A histidine set in a loop marked the polar end of an otherwise largely hydrophobic site on the target, the EIIA component of an ascorbate-specific phosphotransferase system from Negativicutes. The binder was a 63-residue miniprotein. All structures here were predicted, and every effect on binding was a computational judgment of the modelled interface rather than a measurement.

The target, possibly one domain of the full protein: MFKELIAKQRVVFADGFDHWEDAIRAAAQPLLRDGAIEESYIDDMIASVNKFGPYIVIAPDVAMPHAQGGNGVKETSISFMKVNRPVSFSASSEHDARLLFVLASIDSNSHLDMLQALVAAISDDNILAQLPNTTCVADLQKMFA

The starting binder: MVKVVMSVPEEDGVYVFLKDENGKIYYVFLPYQPDDDKTLEEIEQEALDKYENNPEDLTEVEV

Structure prediction before any mutation:
């Protein structure tokens, strides 16, 4: 997963955001740049958080912004962003996250495949402990050399 | 010993991913209606209960 993200330049590093909407937009930019998603998909991800709450916090320190259905998705894809200052998705600090994985899926089967790939990548306690310490692509390259 | 490592709420239910002490990963999809009054913690506990009582309901993730 991470070697492919690095090769496709789908990794973002940021210092912080005052608003979680801006974090989602920033994390999605590589996918928008590559034509994998349309702007409307980013709007739909933000609308989903407003509608359903901070459901996108899928593990401690990890958020996975995504929208239901495939509207505005051209290619099943994923991007990764590490934010130095945790992004707050609610008033509760349990919904703070430094690690954001934007997921765009054409269909349910590819969505499930990407979920399985993501859990395989983040279930390693050593990887999950080291990711928040990265500040640039070179740091990721060293982790996955 | 088994723990929840990732939970992904969807419009019609929740994928719950579990990791056992041997590092094997499993998931189950627990369907819920939008109006259900269950918390994510309650849904995760249901997945843990399935691991203990009905392990055949879970799917192993191949890595």
């Amino acid at each position: 997963m991470f070697k492919e993200l690095i090769a496709k330049q789908r990794v973002v590093f940021a210092d912080g955001f005052d608003h979680w909407e801006d974090a989602i937009r920033a994390a999605a930019q590589p996918l928008l740049r590559d034509g994998a998603i349309e702007e409307s998909y980013i709007d739909d991800m933000i609308a989903s958080v407003n509608k359903f709450g901070p459901y996108i916090v899928i593990a401690p320190d990890v958020a996975m912004p995504h929208a239901q259905g495939g509207n505005g998705v051209k290619e099943t894809s994923i991007s990764f962003m590490k934010v130095n200052r945790p992004v707050s998705f609610s008033a509760s600090s349990e919904h703070d996250a430094r690690l954001l994985f934007v997921l765009a899926s054409i269909d349910s089967n590819s969505h499930l495949d990407m979920l399985q790939a993501l859990v395989a990548a983040i279930s390693d306690d050593n990887i999950l402990a080291q990711l928040p310490n990265t500040t640039c692509v070179a740091d990721l390259q060293k982790m996955f050399a | 010993m088994v723990k929840v490592v990732m939970s992904v709420p969807e419009e019609d239910g929740v994928y719950v991913f579990l990791k056992d002490e041997n590092g094997k990963i499993y998931y189950v999809f627990l369907p819920y209606q939008p109006d259900d009054d269950k918390t994510l913690e309650e849904i995760e506990q249901e997945a843990l209960d399935k691991y203990e009582n009905n392990p055949e309901d879970l799917t192993e993730v191949e890595v």

That histidine was the target's His66, and together with Gln68 and His111 it hydrogen-bonded to the binder's Glu10. Along the same first strand of the binder, Met6 and Val8 lay against the target's Ile58 and Leu115, while Ser7 paired backbone to backbone with Ile58. The binder's Tyr15, Phe17, Ile25 and Tyr27, on the second and third strands, covered a helical face of the target that included Leu112, Leu115 and Val119. Each variant was made from the best design so far, called the parent sequence, and compared with it. All swaps were in the binder.

The first variant combined V8I, E10L, E11S and Y27E, and was expected to reduce affinity sharply. Leucine at position 10 still touched the target's His66 and His111, but could not make glutamate's hydrogen bonds. Glu27 gave up tyrosine's packing on the target's Leu112 for a hydrogen bond to Gln116, while Ile8 and Ser11 kept their predecessors' partners. The lost polar bonds were a plausible cause, though no single swap could be blamed. The starting design remained the parent sequence.

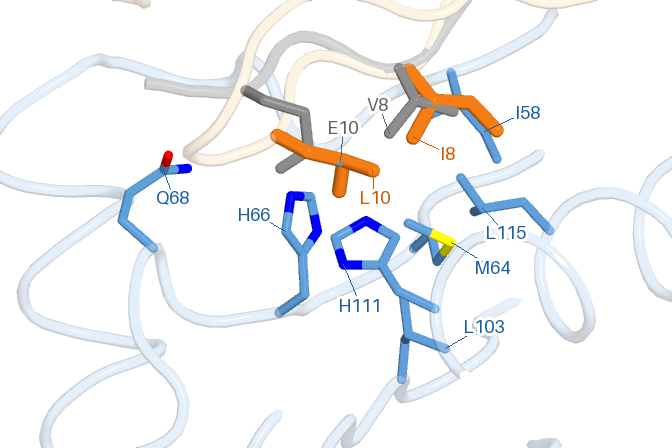
E10L and V8I near the target's Ile58, His66, Gln68 and His111, with old side chains in gray, new ones in orange and target residues in blue. In every panel, a dashed line is a polar contact in that particular model; some don't hold up in repeat predictions, and the text doesn't count them.

V8Y alone was also expected to cause a large drop in affinity. Valine had rested on the target's Ile58 and Leu115, whereas tyrosine reached Met64 and Leu103 and hydrogen-bonded to His66 and His111. Meanwhile the binder's Glu10 lost its bond to His66, and Tyr15 came off Leu115. The ring probably crowded its neighbours, a reminder that new contacts can come at the price of better ones.

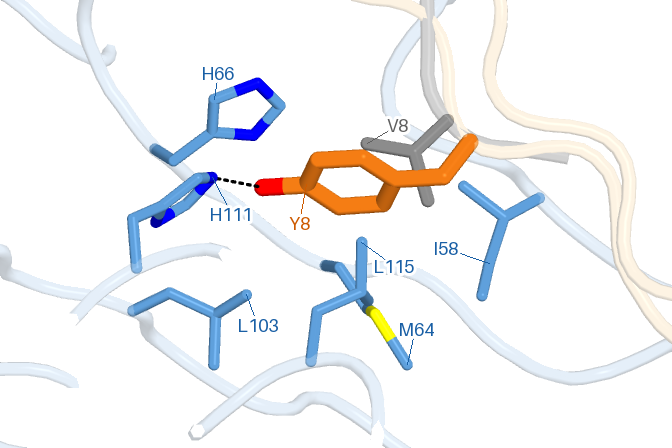
V8Y among the target's Ile58, Met64, His66, Leu103, His111 and Leu115.

With P9Q, affinity was expected to improve. Proline had packed against the target's Tyr55, and glutamine only grazed Tyr55 and Gln68, so the contacts did not explain the gain. One possibility was that the first strand settled more easily without proline, which restricts the backbone and lacks an amide hydrogen. This variant became the parent sequence.

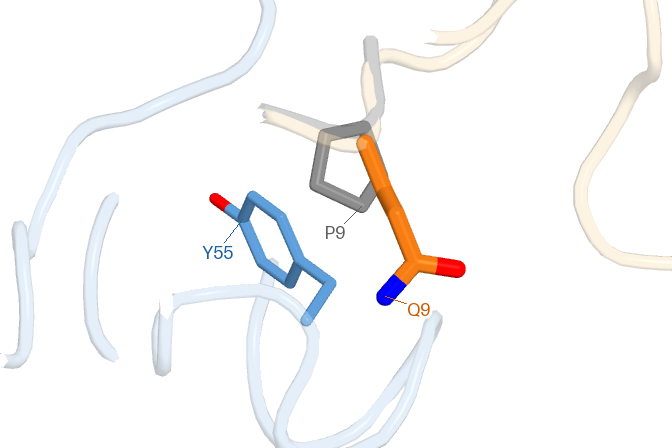
P9Q beside the target's Tyr55.

V8I, now tested by itself, was expected to reduce affinity. Isoleucine met the same target residues as valine, Ile58 and Leu115, but the binder's Met6 lost touch with Leu115 and Leu118, and Ile25 with Val119. Even one extra carbon seemed enough to disturb the surrounding fit, and valine stayed.

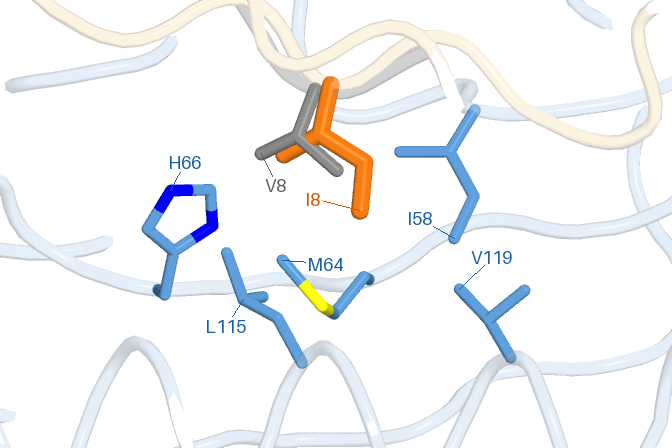
V8I with the target's Ile58, Met64, His66, Leu115 and Val119.

K3R left the expected affinity about where it was. Arginine formed the same salt bridge to the target's Asp125 as lysine had, as might be anticipated for two long, positive side chains. The swap was not kept.

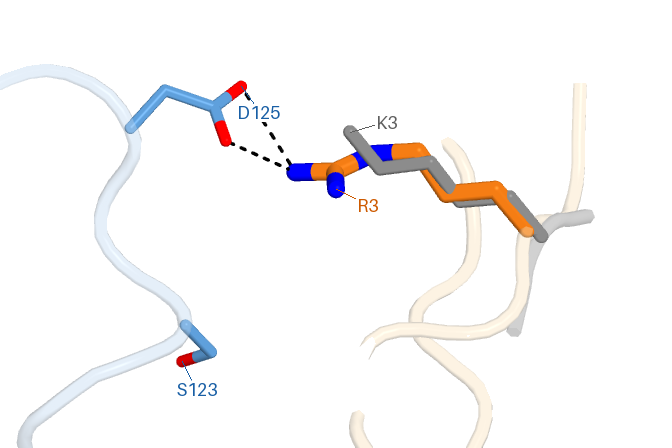
K3R near the target's Ser123 and Asp125.

Together, M6H, V8E, Q9E and Y27F were expected to reduce affinity greatly. The binder's His6 lacked methionine's contact with the target's Leu118, and Glu8 hydrogen-bonded to His111 but left Ile58. Glu9 hardly reached the target, while Phe27 still lay on Leu112. Also gone were the binder's links from Ser7 to Ile58, Glu10 to His66 and Lys3 to Asp125. Polar groups on hydrophobic surface may have unseated the first strand, although the swaps were not separated.

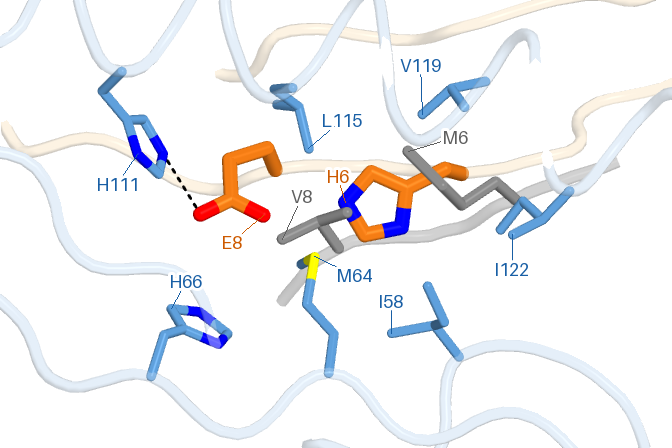
M6H and V8E facing the target's Ile58, Met64, His111, Leu115 and Val119.

No real change in affinity was expected from P34D. This binder loop proline had touched the target's Phe52, and aspartate found no lasting partner. The contact appeared dispensable, and the parent sequence stood.

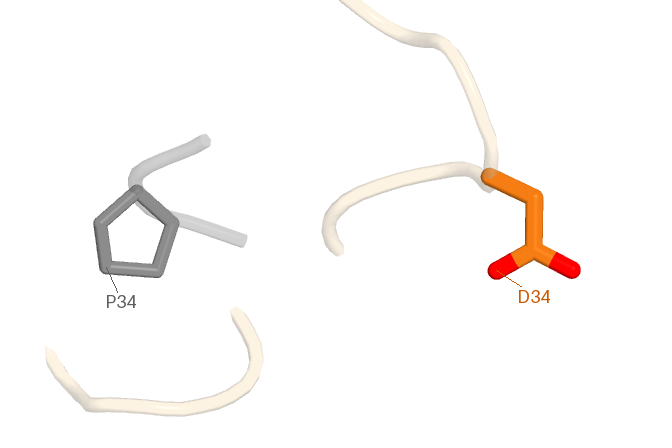
P34D, with the old binder laid onto the new pose and no target residue close enough to draw.

A variant carrying V8I, E10N, E11N and V63F was expected to suffer a steep fall in affinity. The complex could not be modelled with confidence, so the new contacts were unknown. V8I had already been unfavorable alone, and asparagine at position 10 lacked both the charge and the reach with which glutamate had engaged the target's histidines. The roles of the other swaps remained open.

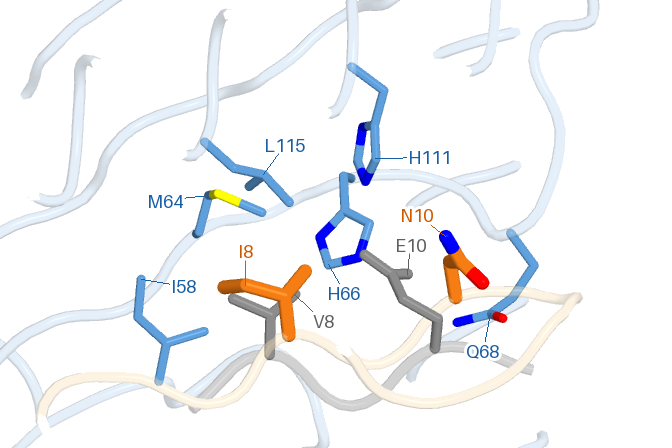
V8I and E10N near the target's Ile58, His66, Gln68, His111 and Leu115.

I25N was expected to enhance affinity. On the binder's third strand, isoleucine had packed on the target's Val119, while asparagine hydrogen-bonded to Ser123 instead. The binder's Val5 also settled against Val119 and Ser123, and Lys19 gained a salt bridge to Asp125. Engaging this end of the target helix more fully may have accounted for the gain. Asn25 joined Gln9 in the parent sequence.

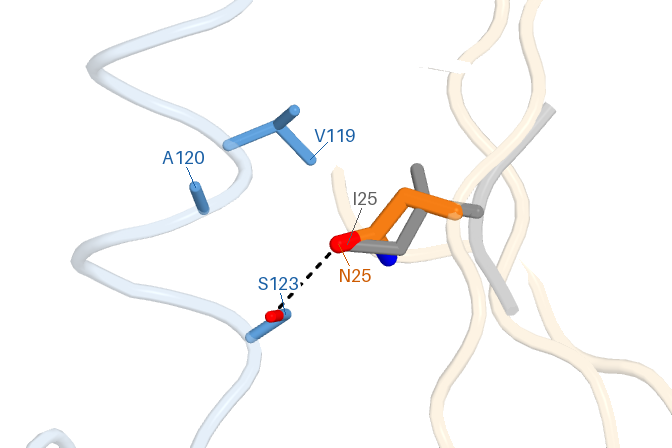
I25N next to the target's Val119, Ala120 and Ser123.

The charge reversal K19E was expected to reduce affinity substantially. On the second strand, lysine had hydrogen-bonded to the backbone of the target's Ser123 and paired with Asp125. Glutamate could do neither, and the binder's Asn25 lost its bond to Ser123 as well. A negative charge was probably unwelcome so near an aspartate and a backbone carbonyl.

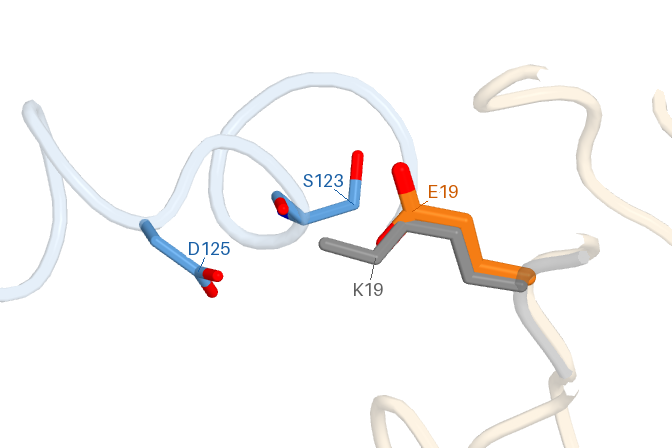
K19E by the target's Ser123 and Asp125.

Expected affinity fell far below that of the parent sequence when Q9M, F17S, Y27R and E62P were combined. No reliable binding arrangement emerged. The swaps removed aromatic rings that had covered the target's Leu112, Leu115 and Val119, and put proline where the binder's backbone had hydrogen-bonded to Gln116. Any of these could have contributed.

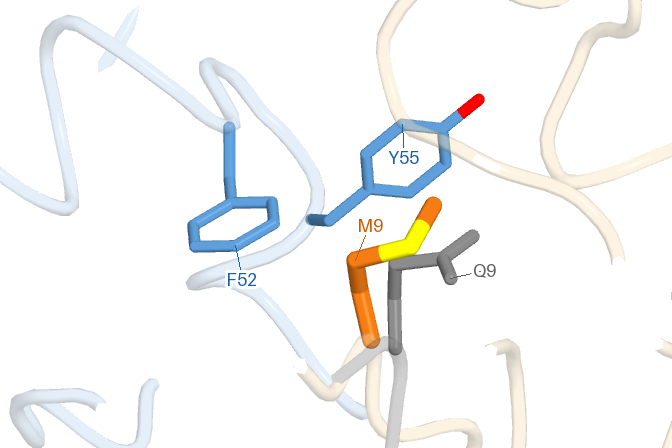
Q9M with the target's Phe52 and Tyr55.

F17A on its own was expected to bring a severe loss of affinity. Phenylalanine had spread from the second strand across the target's Leu115, Gln116 and Val119, and with only alanine's methyl group there, the binder's placement became uncertain. The ring was likely a central hydrophobic anchor, and it may have supported the binder's own fold too.

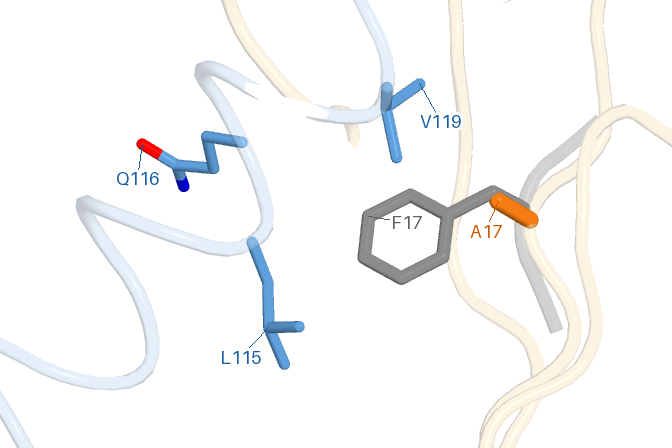
F17A opposite the target's Leu115, Gln116 and Val119.

For E10R, the expectation was much lower affinity. Arginine hydrogen-bonded to the target's His111 and to the backbone at Ala67 and Gln68, but it abandoned His66, and the binder's Val8 slipped off Ile58. Hydrogen bonding as such was apparently not enough. As the earlier variants with leucine and asparagine had hinted, this spot seemed to suit a carboxylate, which can accept hydrogen bonds from histidines.

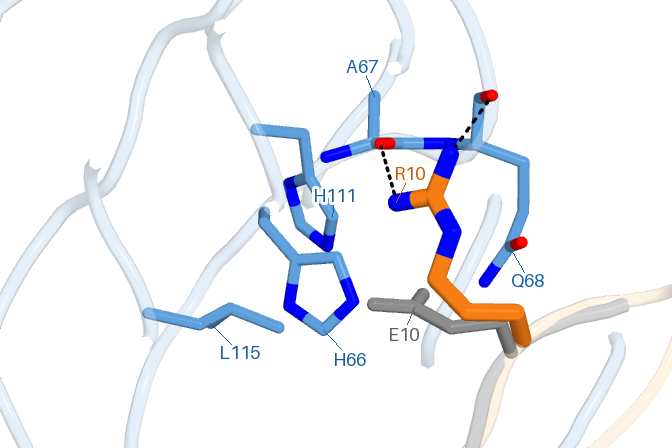
E10R among the target's His66, Ala67, Gln68 and His111.

Q9K was expected to reduce affinity, though less drastically. Lysine lay on the target's Tyr55 as glutamine did in the parent sequence, but the binder's Glu10 lost its packing on His66 and its bond to Gln68, and Pro34 left Phe52. The cost may therefore have come through disturbing the neighbouring glutamate.

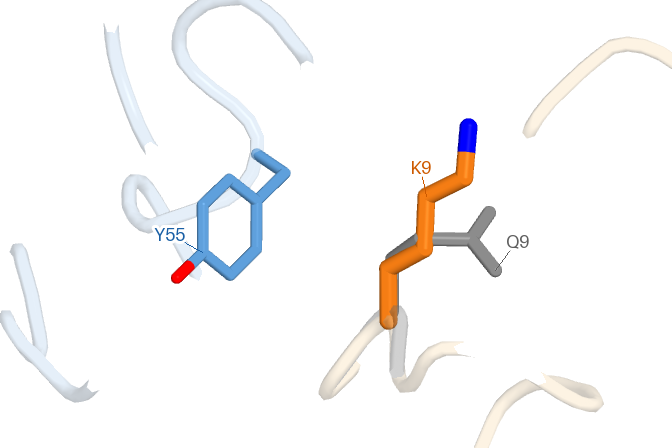
Q9K alongside the target's Tyr55.

The set V8L, Y15V, F17V and Y27F was expected to reduce affinity by a wide margin, and it yielded no trustworthy model of the complex. All the new residues were hydrophobic, but valines were much smaller than the rings that had covered the target's Leu112, Leu115 and Val119. The outcome agreed with F17A and with the earlier enlargements at position 8, without singling out a cause.

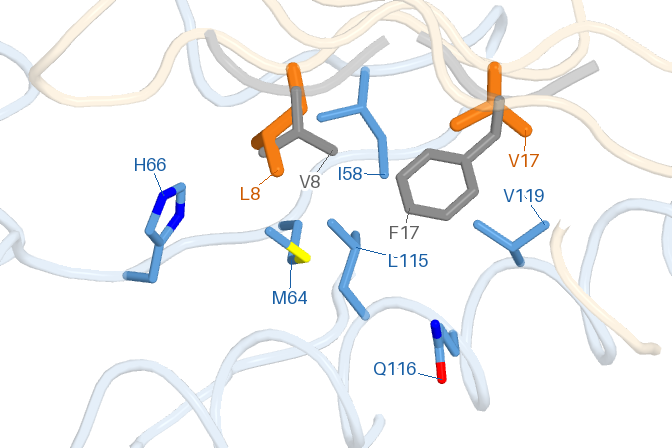
V8L and F17V near the target's Ile58, Met64, Leu115 and Val119.

Q9V was expected to be roughly neutral for affinity. Valine kept the contact with the target's Tyr55, which the binder's Pro34 and Leu40 now touched as well. Against that, the binder's Val8 left Ile58, Pro34 left Phe52, and Glu41 came close to the target's like-charged Glu94. Gains and losses may have cancelled, and glutamine was retained.

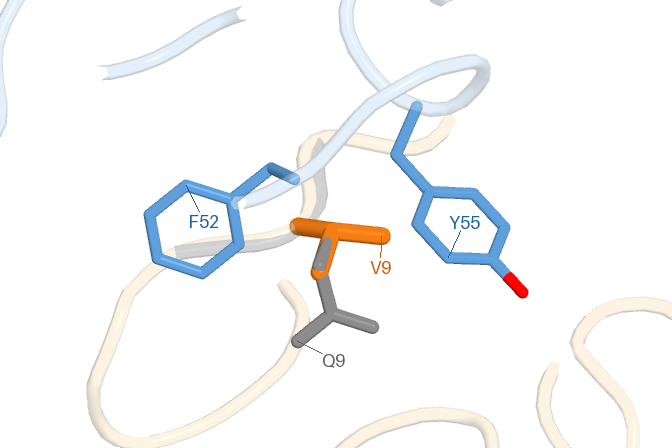
Q9V with the target's Phe52 and Tyr55.

Nor was K3N expected to shift affinity appreciably. Asparagine gave up the salt bridge to the target's Asp125, while the binder's Val5 picked up a contact with Ile122. Taken with K3R, this suggested that the charge at position 3 mattered little, and the parent sequence was unchanged.

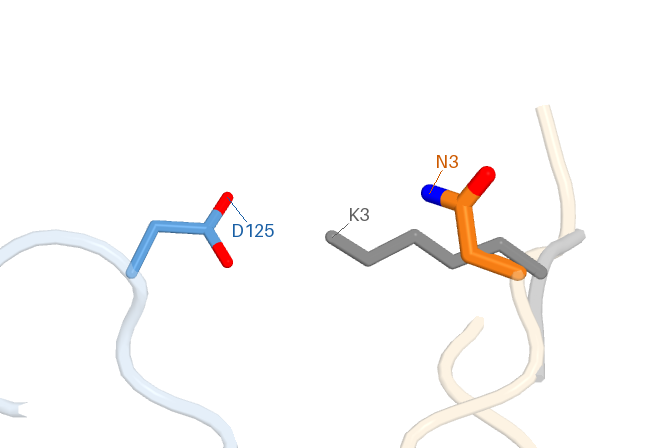
K3N near the target's Asp125.

Combining K24E, N25L, K38R and E62K was expected to enhance affinity. The binder's Leu25 traded asparagine's hydrogen bond for packing across the target's Val119, Ala120 and Ser123, although Val5 withdrew from that patch and Val8 from Ile58. Positions 24 and 38 had no stable target partner before or after, and Lys62 kept the backbone hydrogen bond to the target's Gln116. Leucine was a plausible contributor, since like asparagine it reached Ser123, which the original isoleucine had not, but its effect was never isolated. All four swaps were carried forward.

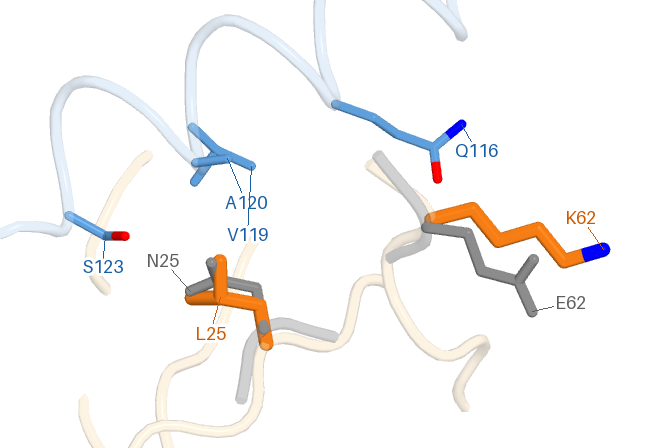
N25L and E62K along the target's Gln116, Val119, Ala120 and Ser123.

That variant was the best overall, with a confidently modelled interface and an expected affinity far above the starting design's. Its net changes were P9Q, K24E, I25L, K38R and E62K.

The final binder: MVKVVMSVQEEDGVYVFLKDENGELYYVFLPYQPDDDRTLEEIEQEALDKYENNPEDLTEVKV

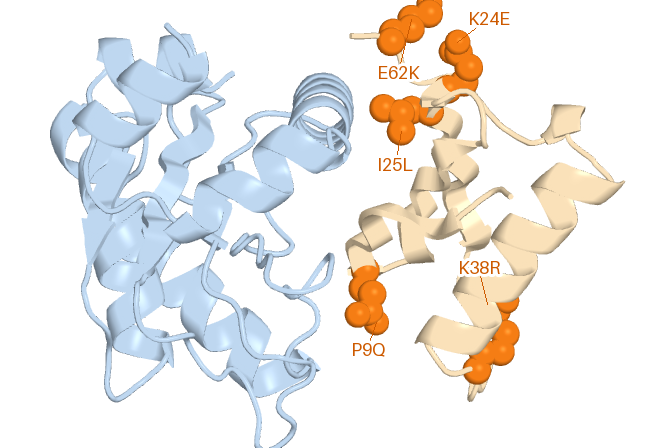
The final complex, with the target in pale blue, the binder in pale orange and the side chains that differ from the start as orange spheres.

For this target, the predictions favored a binder with a large ring at position 17 over the target's Leu115 and Val119, glutamate at 10 facing His66 and His111, and lysine at 19 near Ser123 and Asp125. They preferred a compact valine at 8 and a side chain at 25 that reached the target's Ser123, whether asparagine or, alongside other swaps, leucine. At binder position 9, glutamine and valine fared about equally, with proline and lysine behind glutamine. The binder's Met6, Tyr15 and Tyr27 completed the hydrophobic cover and Ser7 held the backbone pairing, though none was tested alone, while positions 3 and 34 tolerated the swaps tried. The changes the predictions argued against most clearly were added bulk at 8, loss of the ring at 17, and reversed charge at 10 or 19.